Q: The target is Immunity protein 22 from Micromonosporaceae: MSYDLAVWEGDPPSDDEAAGETYDALYHRYFENEAQPPTPRILAYVDAVSTRWPDLYGHEAQLFPLSNGLIDEASGPMVYFTMPFNRADEVSAAAAQLAADHGLVCYDPRWAHARPAAGHEH

The starting binder is a nanobody, numbered sequentially along its chain: QLQLVESGGGLVQAGGSMRLSCAASGSIRGAWHGWHRQAPGKQRELVAAINPLDTHYDDSVKGRFTISRDNTKNTVYLQMNSLKVEDTAVYYCARYTGSYLDDADYWGQGTQVTVSS

Folding the sequences together gives this model.
């Protein structure tokens, strides 16, 4: 079992339902259709995450099957990434904070809520 | 809407090898993709699955089958080595949005693999 996060460039959602609707639209457009080059802000975020955890997300990552690291999982204004369950608490918290630092929205698609929430506890 | 198309199936002798391909009409990023198979008179079963960080294999194929993917070609592969007659089945490609590998959102049409003794 793995833990997933979606991070995207856009206005902060008003609540978790709005976040979920935005997630669904972006995922469909950018992850179920032709991939697009990452936006500059998403690229900067991916670089920060890859630098913070080079063993998981960098070019030298030992984790199968990434070939170029996390950048291969970004498309347009969104990156969708997974993490090992046994590291999920530490990695997800830090990755969500990095998203906030970059002015990005961070969302947990399994539990359908924003991180840090638009008023919702994680 | 995402479409998945399998290819590479056919007839092969036991002990042989075969590679299946699953071409997606869009990106394969950010998801689990997998292969299921259904033998005559049996239920469809998960064979192998892959996401950006991990792979999963049914015990019956572990060590013989290898799943892989290529984001630039939007394609998922199943390399099948040391094939056995019991591997005979229709093989289906699937995509999952969540981590529950029994709730696929998209399925291919299937490709027949027949292993003769």
């Amino acid at each position: 079992m793995s833990y997933d996060l979606a991070v995207w460039e856009g206005d902060p959602p008003s609540d978790d339902e709005a976040a979920g609707e935005t997630y669904d639209a972006l995922y469909h457009r950018y992850f179920e259709n032709e991939a697009q080059p990452p936006t500059p802000r998403i690229l900067a975020y991916v670089d920060a995450v890859s630098t913070r955890w080079p063993d998981l997300y960098g070019h030298e990552a030992q984790l199968f099957p990434l070939s170029n690291g996390l950048i291969d999982e970004a498309s347009g204004p969104m990156v969708y990434f997974t993490m090992p369950f046994n590291r999920a608490d530490e990695v997800s918290a830090a990755a969500a904070q990095l998203a906030a630092d970059h002015g990005l929205v961070c969302y947990d698609p399994r539990w359908a809520h924003a991180r840090p929430a638009a008023g919702h506890e994680h | 809407q995402l479409q998945l198309v399998e290819s590479g199936g056919g007839l092969v002798q036991a002990g042989g090898s075969m590679r299946l391909s699953c071409a997606a009409s869009g990106s394969i990023r950010g998801a689990w993709h997998g292969w299921h198979r259904q033998a005559p008179g049996k239920q469809r079963e998960l064979v192998a699955a892959i996401n950006p960080l991990d792979t999963h294999y049914d015990d019956s194929v572990k060590g013989r089958f290898t799943i892989s993917r290529d984001n630039t070609k939007n394609t998922v592969y199943l390399q099948m080595n040391s094939l056995k007659v019991e591997d005979t089945a229709v093989y289906y490609c699937a995509r999952y949005t969540g981590s529950y590998l029994d709730d696929a959102d998209y399925w291919g049409q299937g490709t027949q693999v027949t292993v003769s003794s």

A: All structures and binding effects here are predictions, not measurements, and may be mistaken.

Q: Binder S27, in CDR1, rests against target F31 and shares a backbone-to-backbone hydrogen bond with target N33. With S27->Y, would the complex be more or less stable?

A: Much less stable, by prediction. No reliable binding pose emerges, perhaps because the bulky ring cannot fit where the backbones meet.

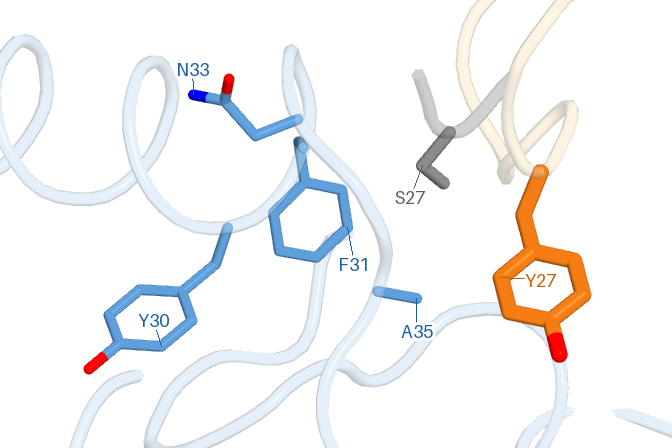
S27->Y near target Y30, F31, N33 and A35, with the old side chain gray, the new one orange and target residues blue. Here and below, any dashes link polar atoms that lie close in one sampled model; only those that persist from model to model count as bonds in the text.

Q: Binder N51, in CDR2, grazes target S2 and T82, while binder R95, in CDR3, hydrogen-bonds to target Y27 and the F31 backbone. Is N51->Y + R95->W harmful or helpful?

A: Very harmful, apparently: the predicted complex has no dependable arrangement. Losing arginine's hydrogen bonds may matter, but this mutant cannot separate the two substitutions.

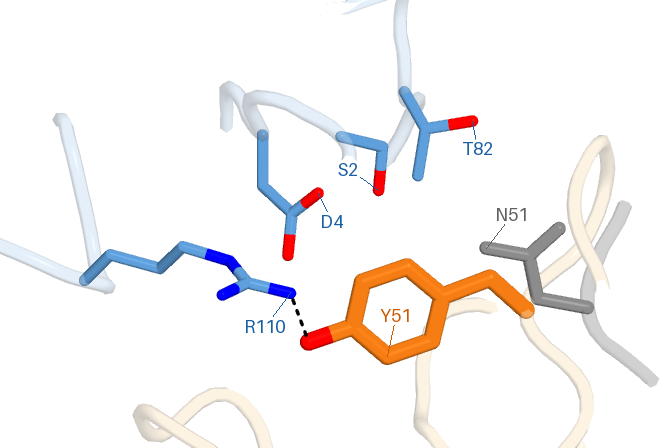
N51->Y beside target S2, D4, T82 and R110.

Q: Is R95->F alone, replacing that same partner of target Y27 and F31, predicted to give a better binder?

A: No, predicted far worse, with no convincing placement on the target. Phenylalanine's side chain cannot donate hydrogen bonds, which is probably much of arginine's role here.

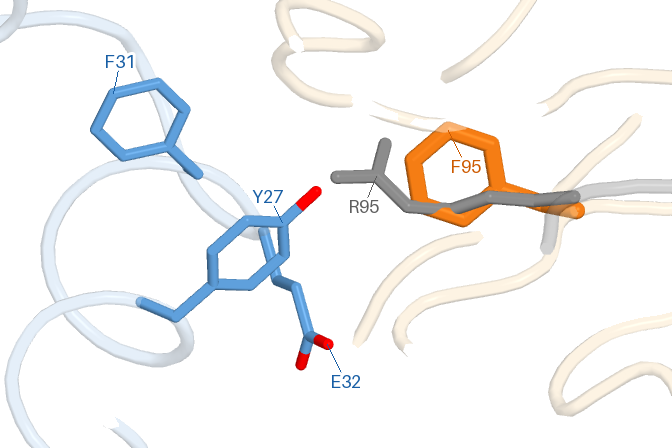
R95->F with target Y27, F31 and E32.

Q: Binder D54, in CDR2, has no consistent target contact. How would D54->E change engagement?

A: It strengthens predicted engagement, so E54 enters the parent sequence. Glutamate brushes target M1 and S2, and binder S99 gains a hydrogen bond to the S2 backbone. The extra methylene plausibly brings the same charge within reach of the target's N-terminus.

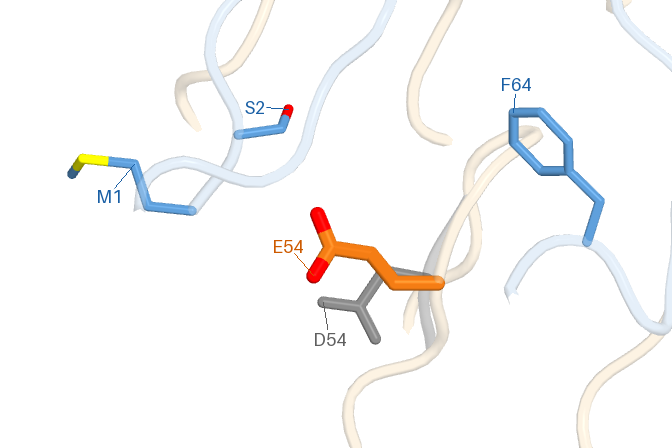
D54->E near target M1, S2 and F64.

Q: Binder Y100, in CDR3, lies against target R110. Relative to the parent sequence, would Y100->F be expected to raise or lower binding?

A: Lower it, most likely. Phenylalanine makes no lasting contact, and binder S99 loses its bond to target S2. The tyrosine hydroxyl may help position this loop.

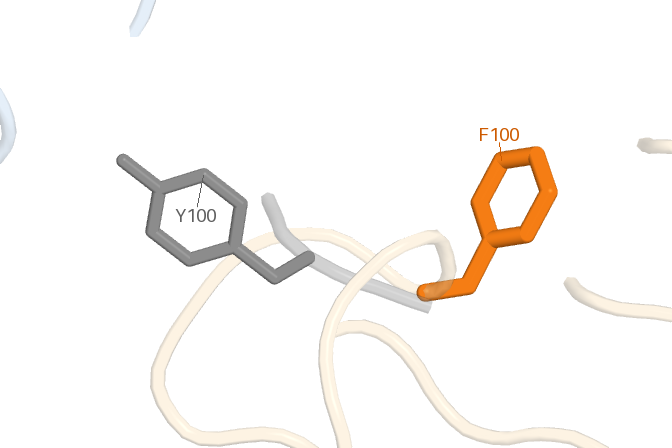
Y100->F, with the old binder laid onto the new pose and no target residue close enough to draw.

Q: Binder T55, in CDR2, skims target L66, and binder R95 bonds to target Y27 and F31. Would T55->M + R95->Y make the complex more or less stable?

A: Far less stable in the prediction, which finds no trustworthy pose. Given the R95->F result, another ring at 95 could be enough to explain this. Methionine's own effect is unknown.

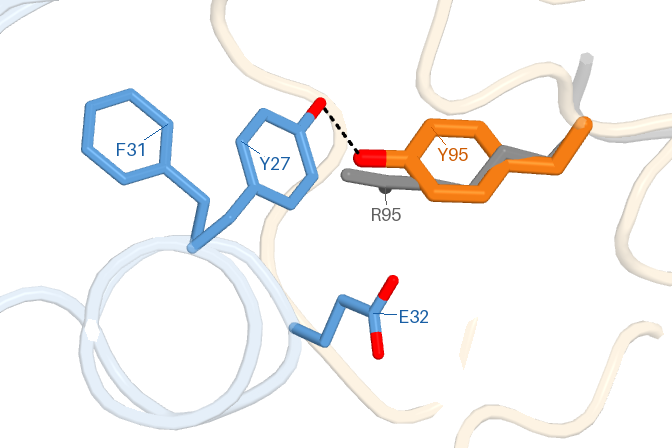
R95->Y alongside target Y27, F31 and E32.

Q: Binder Y106, in CDR3, leans on target E32 and hydrogen-bonds to it. Is Y106->L harmful or helpful?

A: Severely harmful, according to the prediction, and the binder's position becomes uncertain. Leucine has neither a hydroxyl to offer the carboxylate nor a flat ring to lie against it, and either loss could matter.

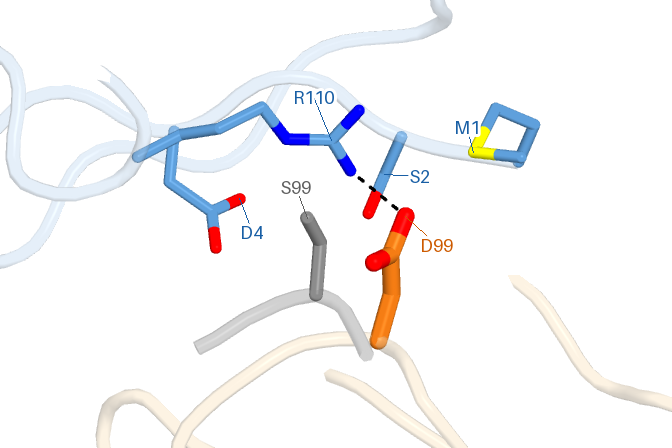
S99->D is shown beside target M1, S2, D4 and R110.

Q: And S99->D, in CDR3, where the binder's serine touches target S2 and hydrogen-bonds to its backbone: is that mutant predicted to be the better binder?

A: No, predicted worse. Aspartate forms a salt bridge with target R110 but gives up the S2 contacts. Charged groups are costly to pull out of water, so the new pairing may not repay what is lost.

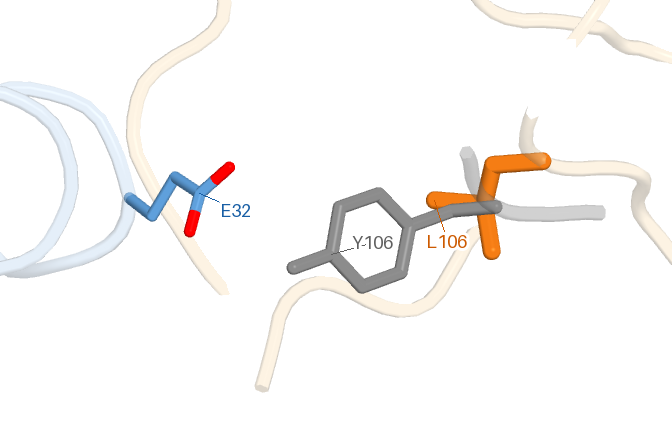
Y106->L is shown beside target E32.

Q: Binder G26, in CDR1, makes only glancing contact with target E32, N33 and E34. How would G26->Y change engagement?

A: It greatly weakens modelled engagement, leaving no well-defined pose. Tyrosine may crowd this target loop, or CDR1 may need a backbone shape that glycine adopts more easily.

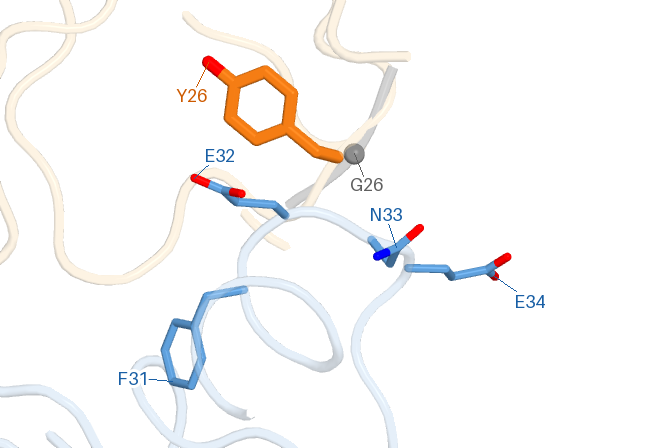
G26->Y near target F31, E32, N33 and E34.

Q: Binder L53, in CDR2, nestles against target F64, T82, M83 and P84. Would L53->V be expected to raise or lower binding relative to the parent sequence?

A: Raise it, most likely, and V53 is carried forward. Valine keeps target T82, M83 and P84 and exchanges F64 for Y57. Binder P52 now meets target T82, while binder E54 rests on target M1 and hydrogen-bonds to its backbone. The shorter hydrophobic side chain may let the whole loop settle closer.

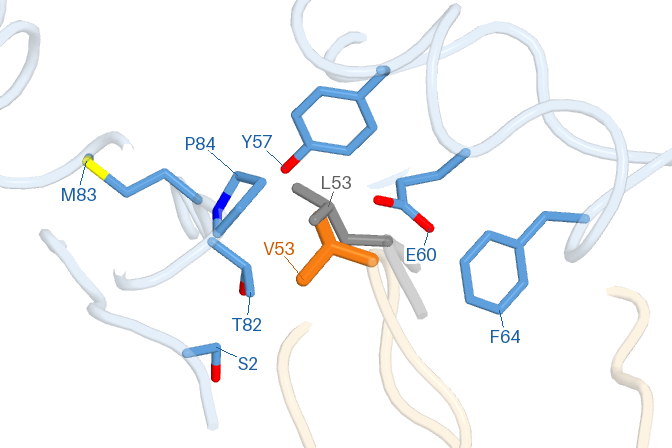
L53->V among target Y57, F64, T82, M83 and P84.

Q: Binder S27 still contacts target F31 and the N33 backbone. If S27->M went in, would the complex be more or less stable?

A: Much less stable, as computed, with no credible pose. Methionine is flexible yet fares like tyrosine, which suggests a problem of size and not just of rings.

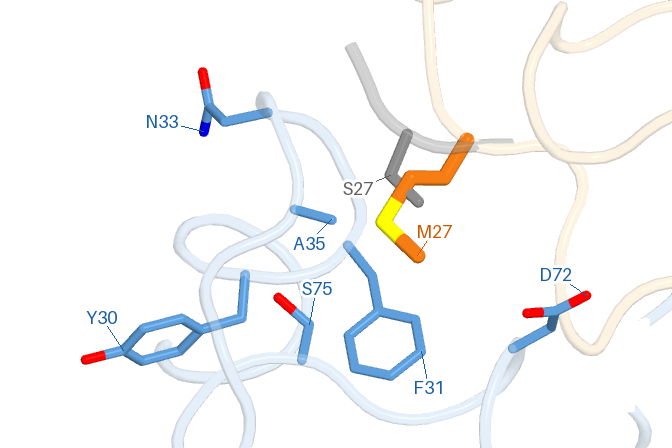
S27->M with target Y30, F31, N33, A35, D72 and S75.

Q: Is R95->N harmful or helpful, given the arginine's hydrogen bonds to target Y27 and F31?

A: Very harmful, apparently, as the prediction cannot place the binder reliably. Asparagine can donate hydrogen bonds but is short and neutral. Together with the aromatic substitutions, this suggests the site needs arginine's reach, its charge or both.

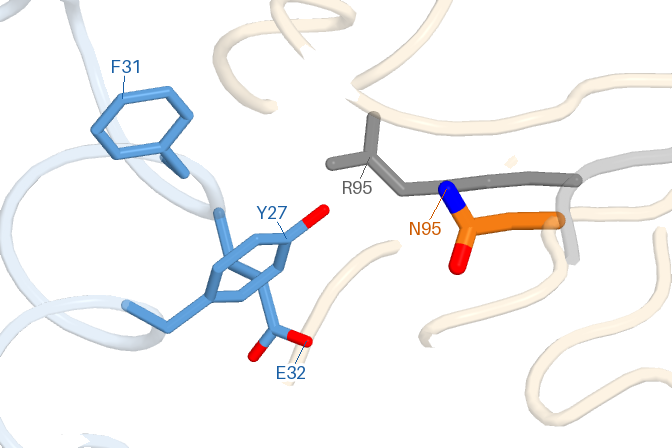
R95->N beside target Y27, F31 and E32.

Q: In CDR3, binder T97 sits against target Y27, and binder Y100 now both touches and hydrogen-bonds to target R110. Is T97->R + Y100->F predicted to give the better binder?

A: Yes, predicted better, and both join the parent sequence. Binder R97 keeps the Y27 contact and adds a salt bridge to target E32, while F100 has no persistent partner. Target D72 also gains a salt bridge with binder R29, plus packing and another hydrogen bond with binder N71. Since Y100->F alone fares worse in an earlier parent sequence, arginine is the likelier source of the gain, though it is not tested separately.

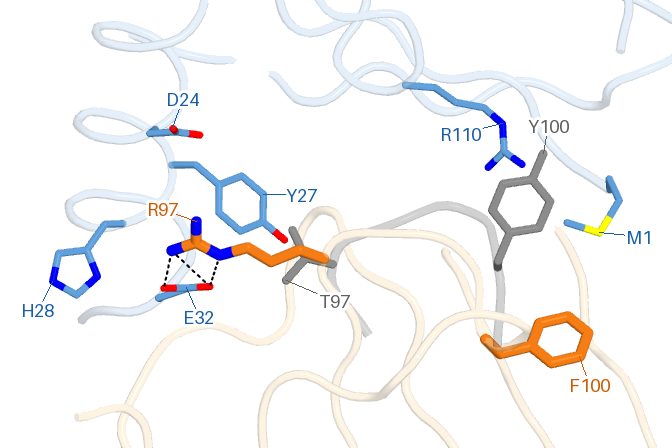
T97->R + Y100->F with target M1, D24, Y27, H28, E32 and R110.

Q: How would S27->F change engagement, where the binder's serine meets target F31 and the N33 backbone?

A: It sharply weakens predicted engagement. The ring contacts target F31, A35 and S75, but the backbone bond to N33 disappears. Binder R29 loses its contact with target A35 and its salt bridge to D72, and binder N71 loses its bond to the D72 backbone. The ring seems to fit only by displacing its neighbors, consistent with a size limit here.

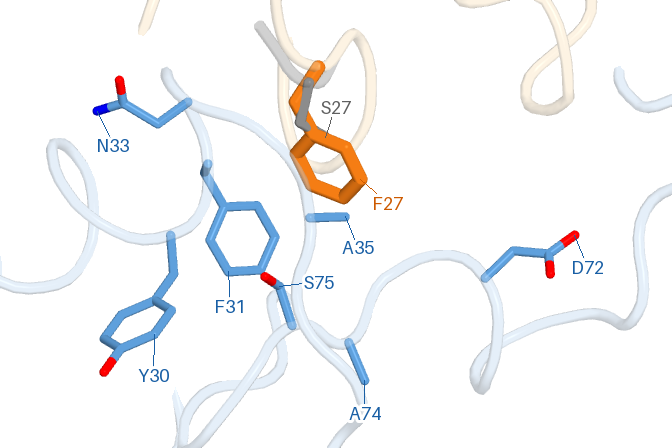
S27->F near target F31, N33, A35, D72 and S75.

Q: Binder P52, in CDR2, presses against target E73 and T82. Would P52->Y be expected to raise or lower binding?

A: Lower it, most likely. Tyrosine touches target G69, L70 and E73 and hydrogen-bonds to the G69 and L70 backbones. However, the T82 contact goes, and target D72 loses its salt bridge with binder R29 and some of its contact with binder N71. The new interactions probably cost more valuable ones.

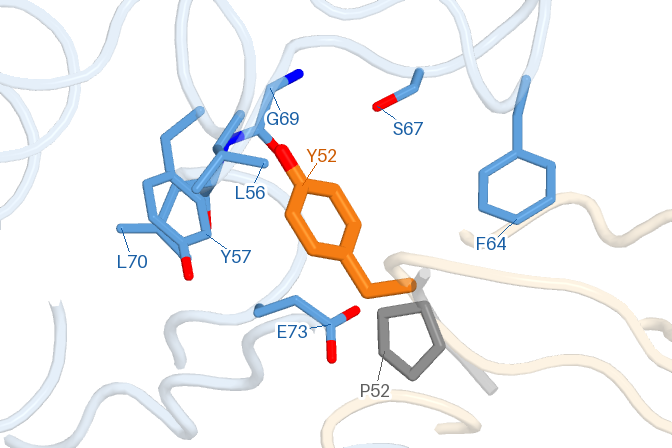
P52->Y among target Y57, F64, S67, G69, L70 and E73.

Q: Binder E54 rests on target M1 and hydrogen-bonds to the M1 and S2 backbones. With E54->L, would the complex be more or less stable?

A: About equally stable, by prediction, so E54 stays. Leucine lies against target M1 and S2, and that packing may offset the lost hydrogen bonds.

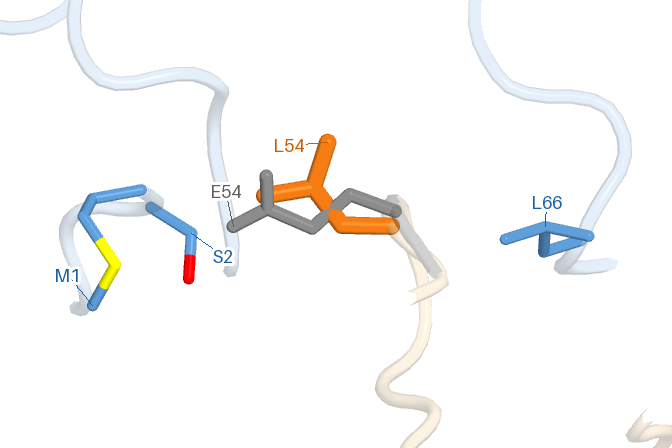
E54->L beside target M1, S2 and L66.

Q: Which design comes out best overall?

A: The one carrying L53->V + D54->E + T97->R + Y100->F, predicted to be far better than the start, with a confidently modelled interface: QLQLVESGGGLVQAGGSMRLSCAASGSIRGAWHGWHRQAPGKQRELVAAINPVETHYDDSVKGRFTISRDNTKNTVYLQMNSLKVEDTAVYYCARYRGSFLDDADYWGQGTQVTVSS

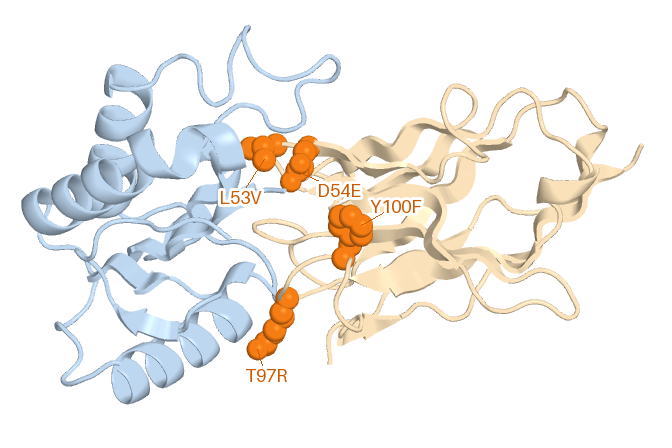
The whole final complex, with the target pale blue, the binder pale orange and side chains that differ from the start as orange spheres.

Q: What does this target want from a binder?

A: The predictions favor long hydrogen-bond donors and positive charge facing target Y27, F31 and E32: arginine at binder 95, tyrosine at 106 and probably arginine at 97. The target's acidic D72 and E73 are held by binder R29, the G30 backbone and framework R69 and N71, although no substitution tests those positions.

In CDR2, they favor compact nonpolar residues against target T82, with proline at 52 and valine at 53. Position 54 is more tolerant, as either glutamate or leucine can reach the target's N-terminus.

They argue against bulk at binder 26, 27 and 52, rings or asparagine at 95, aspartate at 99 and leucine at 106. F100 is carried along without evidence that it helps. Added contacts are not enough on their own, and seem to pay off mainly when the surrounding hydrogen bonds and salt bridges survive.